# Side chains at an antibody interface with a Burkholderia DUF2623 protein

The target is a DUF2623 domain-containing protein from Burkholderia: MATKSQKPQSALDAGYEAGMQADVEPSDYDMSFFEPDYRLGFVVGHSTAESIRRASPMAAAVMAADLGPRYNVPLDVLLEQLELPDDLCGIVEEAYEPGDPDDDESEEDDLA

The starting antibody Fv, numbered sequentially along each chain, is: VH: DVQLQESGPGLVKPSQSLSLTCTVTGYSITQIGNWNWIRQFPGNELEWMGYINFSGSTYYNPSLKSRISITRDTSKNQFFLQLNPVTTEDTATYYCARLSLVLSLFQYWGQGTLVTVSA VL: DIKMTQSPSLMSASPGEKVTMTCSASSSVQAFYWYQQKPRSSPKPWIYLASNLASGVPARFSGSGSGTSYSLTISSMEAEDAATYYCQQSSSNTPTFGAGTKLEIK

Every structure and outcome here comes from a model's prediction, and none from an experiment.

## The surface around target I52

Heavy-chain S104 in CDR-H3 rests against target I52, while light-chain A31 in CDR-L1 has no lasting target contact. What effect do heavy-chain S104L and light-chain A31L together have on binding?

Predicted binding suffers greatly, so the starting design remains the current lead. Both leucines reach target I52, and light-chain L49 loses target S51. Two larger side chains converging on one residue may crowd it, though this mutant cannot show that either is harmful alone.

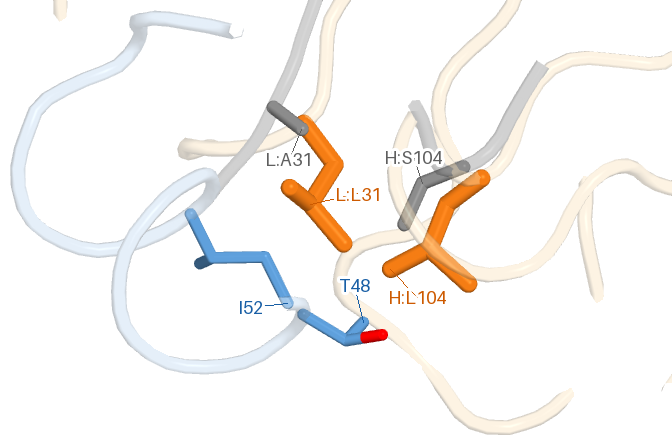
Heavy-chain S104L and light-chain A31L near target T48 and I52, with old side chains in gray, new ones in orange and target residues in blue. Throughout, dashed lines are the polar contacts of just the one model drawn; a bond that most other predictions lack is treated as absent in the text.

Light-chain Q30 in CDR-L1 grazes target I52, and light-chain L49 in CDR-L2 lies against target S51, A55 and S56. Is light-chain Q30R with L49I favourable or unfavourable?

The pair is computed to be strongly unfavourable and is dropped. The arginine only brushes target I52, R53 and A55, while the isoleucine trades target S51 for P57. A positive charge near target R53, or a poorer fit of the beta-branched isoleucine, could be responsible.

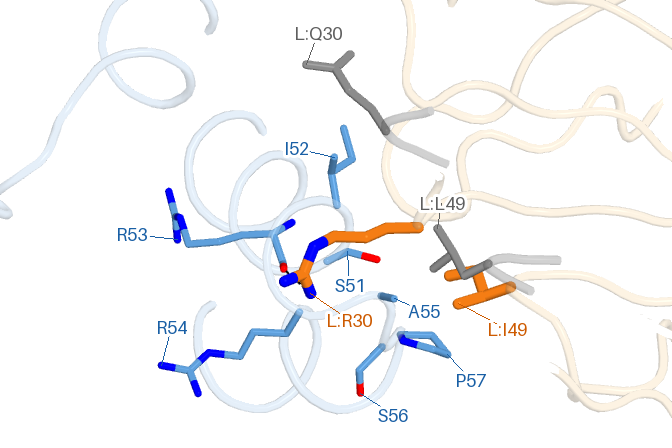
Light-chain Q30R and L49I beside the target stretch from S51 to P57.

## The heavy-chain loops and their light-chain neighbours

Heavy-chain S55 in CDR-H2 hydrogen-bonds to target D13, and heavy-chain L101 in CDR-H3 leans on target Y16. Do heavy-chain S55A and L101R impair binding?

Yes, modelled binding is impaired, and neither change is kept. The alanine touches target D13 but has no hydroxyl to bond with it. The arginine hydrogen-bonds to target Y16, reaches V44 and bonds through its backbone to E83. These gains may not repay the lost serine bond or the cost of placing a charge in a largely nonpolar spot.

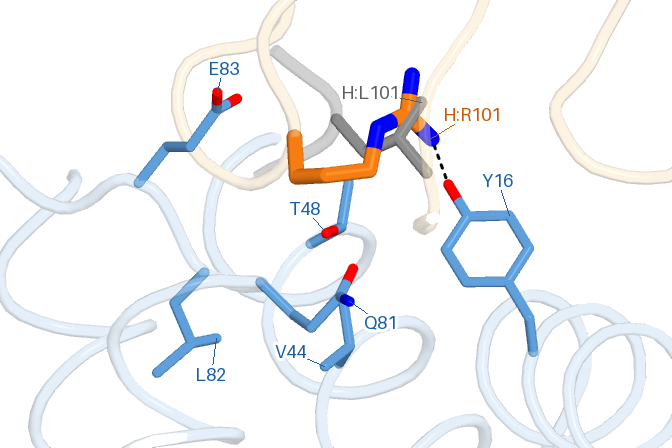
Heavy-chain L101R among target Y16, V44, T48 and Q81 to E83.

Heavy-chain I32 in CDR-H1 nestles among target L12, V44 and Q81, with its backbone bonded to Q81. Light-chain Y48, a framework residue, meets target P57. How would heavy-chain I32Q with light-chain Y48F alter the interaction?

It is expected to weaken it greatly, so the current lead stands. The glutamine hydrogen-bonds to target E83 and the Q81 backbone but leaves L12 and V44, and the phenylalanine only skims P57. Heavy-chain F54 also loses target D13 and Y16. Giving up nonpolar contact is a likely cause, although the two changes are not separated.

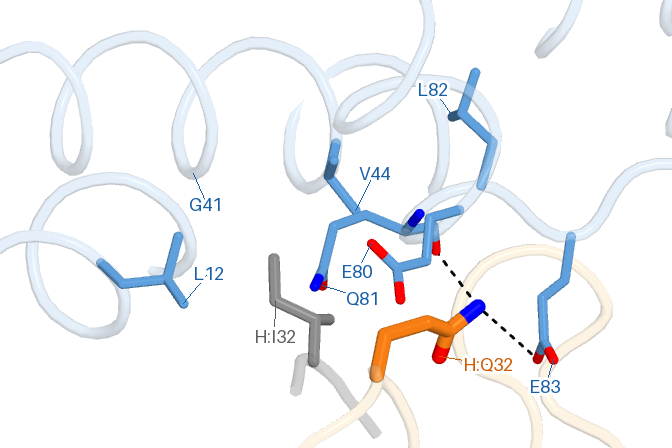
Heavy-chain I32Q with target residues including L12, V44, Q81 and E83.

In CDR-H3, heavy-chain R98 forms a salt bridge with target E83, and heavy-chain S100 hydrogen-bonds to the same glutamate. What do heavy-chain R98M and S100G do to binding?

Binding suffers in the prediction, and the mutant is set aside. The methionine hardly reaches target E83, and the glycine makes no stable contact. Withdrawing both partners from the glutamate probably matters, and glycine may also loosen the loop.

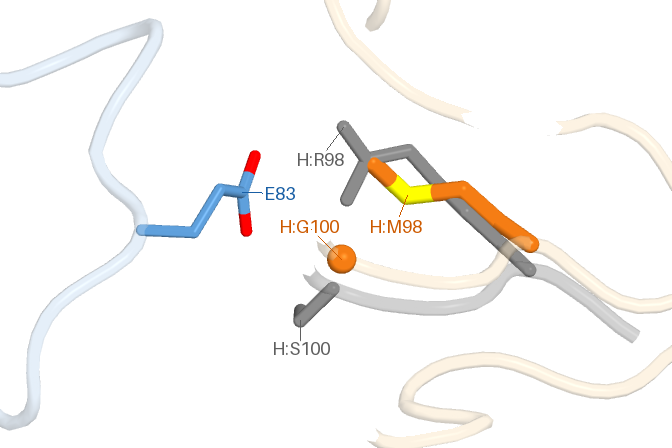
Heavy-chain R98M and S100G beside target E83.

Heavy-chain S55 hydrogen-bonds to target D13, while light-chain Q30 makes only glancing contact with target I52. Is heavy-chain S55Y with light-chain Q30D favourable or unfavourable?

It is predicted to be very unfavourable, and the starting design stays. The tyrosine retains a hydrogen bond to target D13, and the aspartate settles against I52. The contacts give no clear explanation, though the ring's bulk or a carboxylate beside a nonpolar residue could be costly.

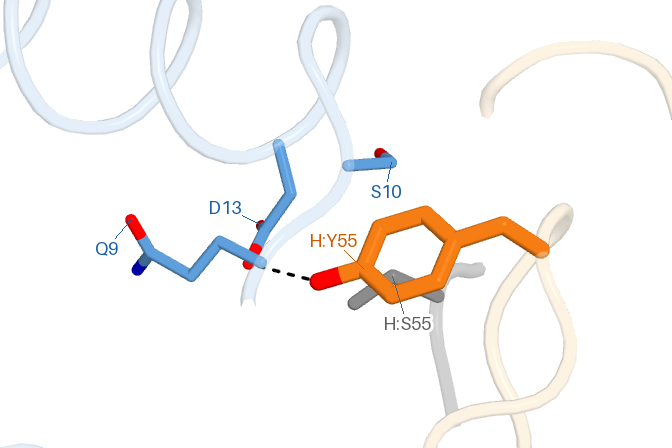
Heavy-chain S55Y near target Q9, S10 and D13.

Heavy-chain T58 in CDR-H2 has no regular partner on the target, and heavy-chain S100 hydrogen-bonds to target E83. Do heavy-chain T58I and S100L impair binding?

No, they improve predicted binding, and this mutant becomes the current lead. The isoleucine's backbone hydrogen-bonds to the backbone of target S5. The leucine lies against target E83, whose salt bridge to heavy-chain R98 persists. Covering the glutamate's carbon stem may be worth more than the serine's bond, but the new backbone contact could also account for the gain.

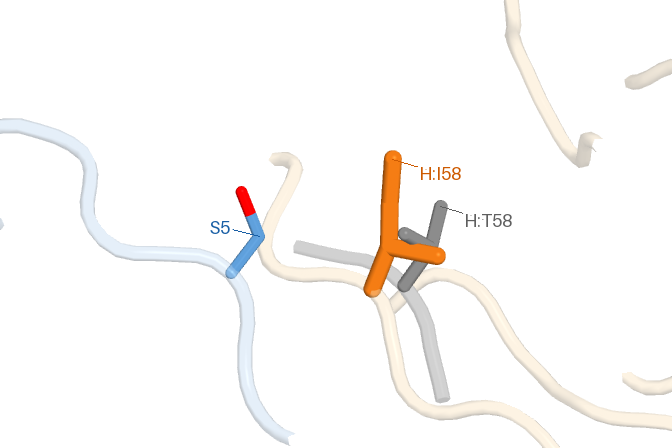
Heavy-chain T58I beside target S5.

## The helix carrying target D13 and Y16

Heavy-chain L101 sits against target Y16. How would heavy-chain L101K alone affect the interaction?

It would weaken it sharply, according to the model, so the leucine stays. The lysine still touches target Y16, which suggests that the trouble lies in shielding its charge from water. This agrees with the earlier setback involving arginine here, and now the position is tested by itself.

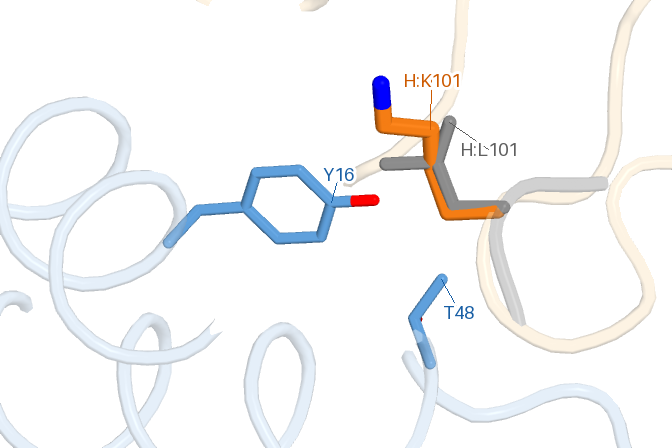
Heavy-chain L101K next to target Y16 and T48.

Heavy-chain F54 in CDR-H2 spans target L12, D13 and Y16. What is the effect of heavy-chain F54P?

Computed binding suffers, and the phenylalanine is retained. Proline holds no lasting contact with the target. It probably cannot replace a broad ring lying across a turn of the helix, and its constrained backbone may also reshape the loop.

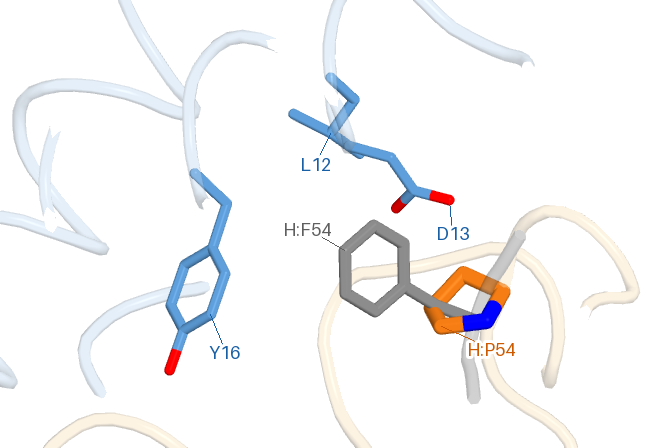
Heavy-chain F54P with target L12, D13 and Y16.

Heavy-chain N53, also in CDR-H2, just brushes target D13. Is heavy-chain N53L favourable or unfavourable?

The prediction is strongly unfavourable, and the change is discarded. The leucine's contact with target D13 is equally faint, so direct contacts do not explain the loss. The asparagine's polar amide may help to hold the loop in shape.

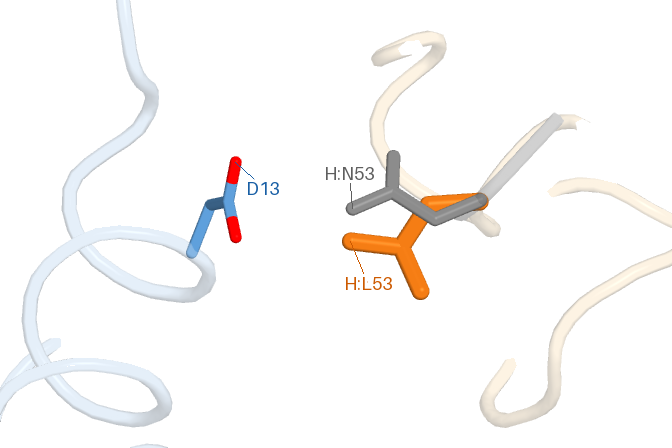
Heavy-chain N53L near target D13.

## Target S51 to P57, and the glutamates E80 and E83

In the current lead, light-chain L49 touches target S51 and A55. How would light-chain L49F alter the interaction?

It is predicted to strengthen it, and the mutant takes over as the current lead. The ring spreads across target S51, I52, A55, S56 and P57. Elsewhere, heavy-chain I32, V102 and S104 gain target Y16, L84 and I52 respectively, while light-chain N52 loses P57. A broad aromatic face seems to suit this place, where a target helix runs into a loop.

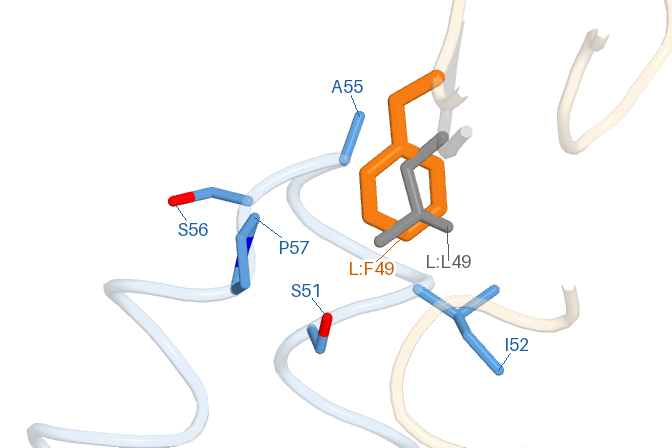
Light-chain L49F with target S51, I52, A55, S56 and P57.

Heavy-chain Q31 in CDR-H1 hydrogen-bonds to target E80, and light-chain F49 covers the patch just described. What effect do heavy-chain Q31R and light-chain F49L have?

Modelled binding suffers, so the current lead is unchanged. The arginine forms a salt bridge with target E80, but the leucine reaches only S51 and A55. Heavy-chain I32 and V102 also lose their recent gains. Undoing the phenylalanine is the likeliest cause, and the arginine's own effect remains uncertain.

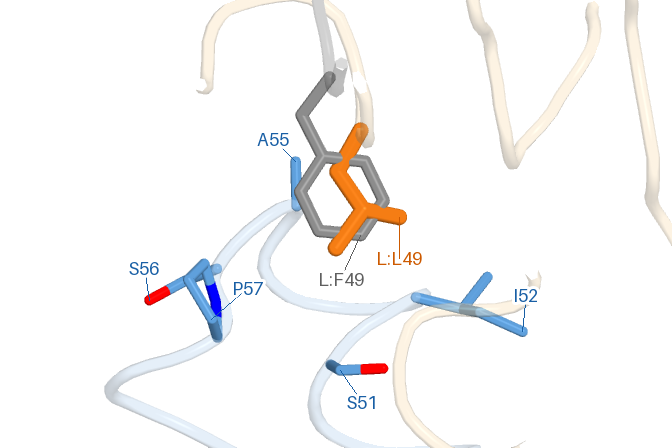
Light-chain F49L beside target S51, I52, A55, S56 and P57.

Heavy-chain L100 rests on target E83, and light-chain A31 still has no consistent target contact. Is heavy-chain L100I with light-chain A31L favourable or unfavourable?

The pair is computed to be favourable, and both changes enter the current lead. The isoleucine stays against target E83, while the leucine reaches I52 and A55 and heavy-chain S104 lets go of I52. Added nonpolar coverage may help, but neither change can be credited alone. Light-chain A31L also appeared in the first mutant, so that setback probably arose from heavy-chain S104L, the pairing or the different surroundings.

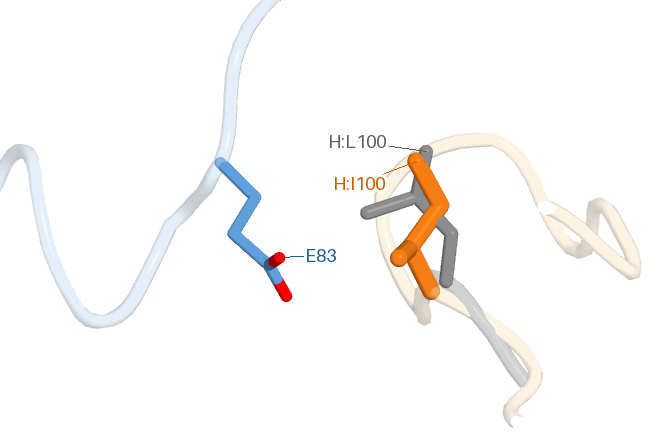
Heavy-chain L100I next to target E83.

## CDR-L3 and the acidic side of the site

Light-chain T94 in CDR-L3 makes no sustained contact with the target. Does light-chain T94V impair binding?

No, predicted binding is left about the same, and the current lead keeps its threonine. The valine does not engage the target either. Exchanging a hydroxyl for a methyl group probably matters little outside the contact surface.

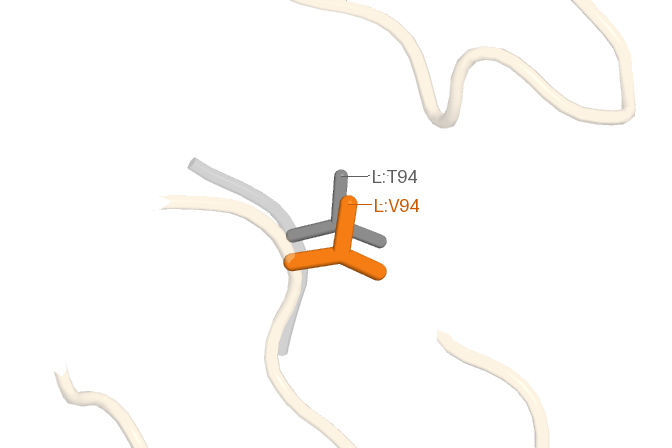
Light-chain T94V, with no target residue close enough to draw.

Heavy-chain R98 still holds its salt bridge with target E83. How would heavy-chain R98Y affect the interaction?

The model suggests little difference, and the arginine is kept. The tyrosine lies against target E83 and hydrogen-bonds to it, and heavy-chain Y27 gains a bond to the same glutamate. Neutral donors can apparently stand in for the charge here.

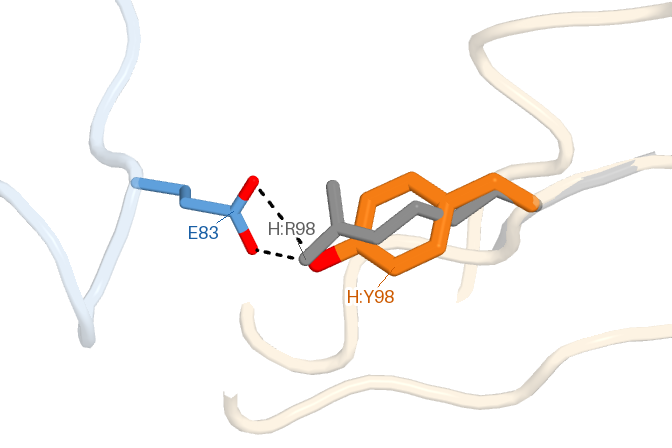
Heavy-chain R98Y beside target E83.

Heavy-chain Q31 bonds to target E80 and touches Q81, while light-chain L31 lies on target I52 and A55. What do heavy-chain Q31K and light-chain L31N do to binding?

Computed binding is essentially unaltered, and neither change is adopted. The lysine forms a salt bridge with target E80 and still touches Q81. The asparagine replaces nonpolar contact with a hydrogen bond to the target I52 backbone. Each exchange may be roughly even, or a gain at one may offset a loss at the other.

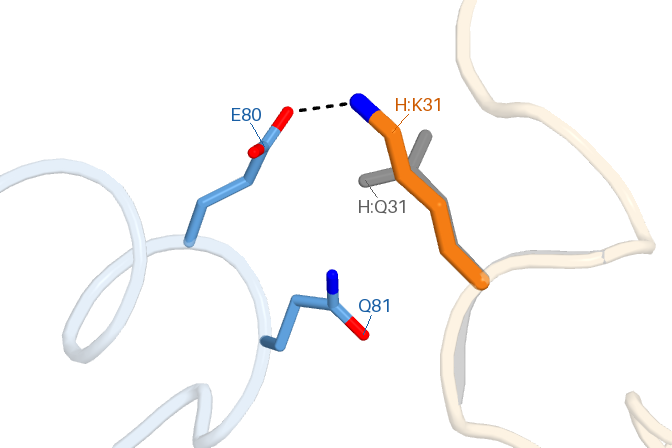
Heavy-chain Q31K with target E80 and Q81.

Heavy-chain G33 in CDR-H1 has no persistent target contact. Is heavy-chain G33A favourable or unfavourable?

Neither; it looks neutral in the prediction, and the glycine stays. The alanine finds no partner on the target, and the loop seems to accommodate its methyl group without benefit.

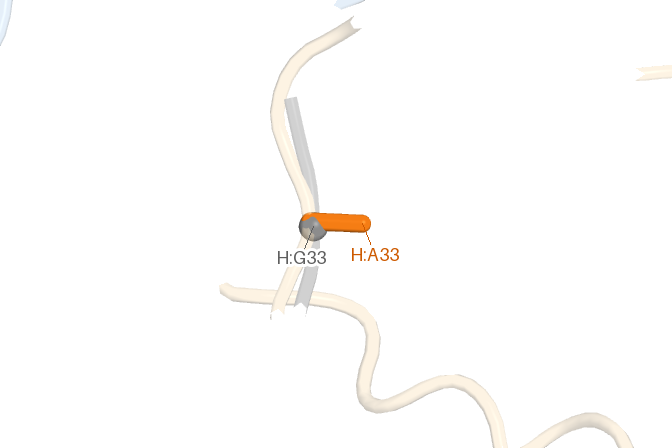
Heavy-chain G33A, with no target residue near enough to show.

## The whole interface

The best design overall carries heavy-chain T58I and S100I (by way of leucine), with light-chain A31L and L49F. It is predicted to bind far better than the starting design, and its interface is modelled with confidence.

Its sequence is: VH: DVQLQESGPGLVKPSQSLSLTCTVTGYSITQIGNWNWIRQFPGNELEWMGYINFSGSIYYNPSLKSRISITRDTSKNQFFLQLNPVTTEDTATYYCARLILVLSLFQYWGQGTLVTVSA VL: DIKMTQSPSLMSASPGEKVTMTCSASSSVQLFYWYQQKPRSSPKPWIYFASNLASGVPARFSGSGSGTSYSLTISSMEAEDAATYYCQQSSSNTPTFGAGTKLEIK

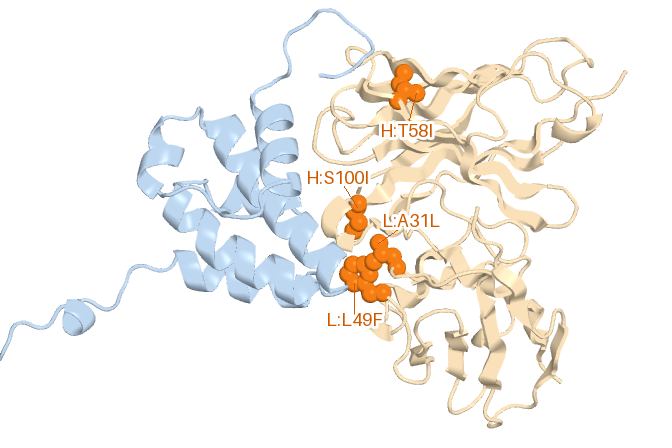
The whole final complex, with the target in pale blue, the binder in pale orange and side chains that differ from the start as orange spheres.

The predictions favour nonpolar side chains over target L12, Y16 and V44, supplied by heavy-chain I32, F54 and L101. Along target I52 to P57 they favour an aromatic ring, light-chain F49, which is the only improvement traced to a single change. Light-chain L31 and Y48 flank that ring. Heavy-chain V102 and L103 cover target L82, L84 and P85, though neither is varied.

At the acidic edge, the predictions favour a charged or hydrogen-bonding partner for target E83, either arginine or tyrosine at heavy-chain position 98. A branched nonpolar residue at heavy-chain position 100 and isoleucine at 58 both appear in improved mutants, though never as lone changes. Target E80 appears to accept glutamine or lysine at heavy-chain position 31, with no evident advantage from a salt bridge.

The predictions argue against a positive charge at heavy-chain position 101, proline in place of heavy-chain F54, and leucine in place of heavy-chain N53. Paired changes also cast doubt on making heavy-chain I32 polar, removing both side-chain partners of target E83, crowding target I52, and replacing heavy-chain S55 or light-chain Q30. In these models, new polar bonds do not reliably make up for the loss of well-fitted nonpolar contact.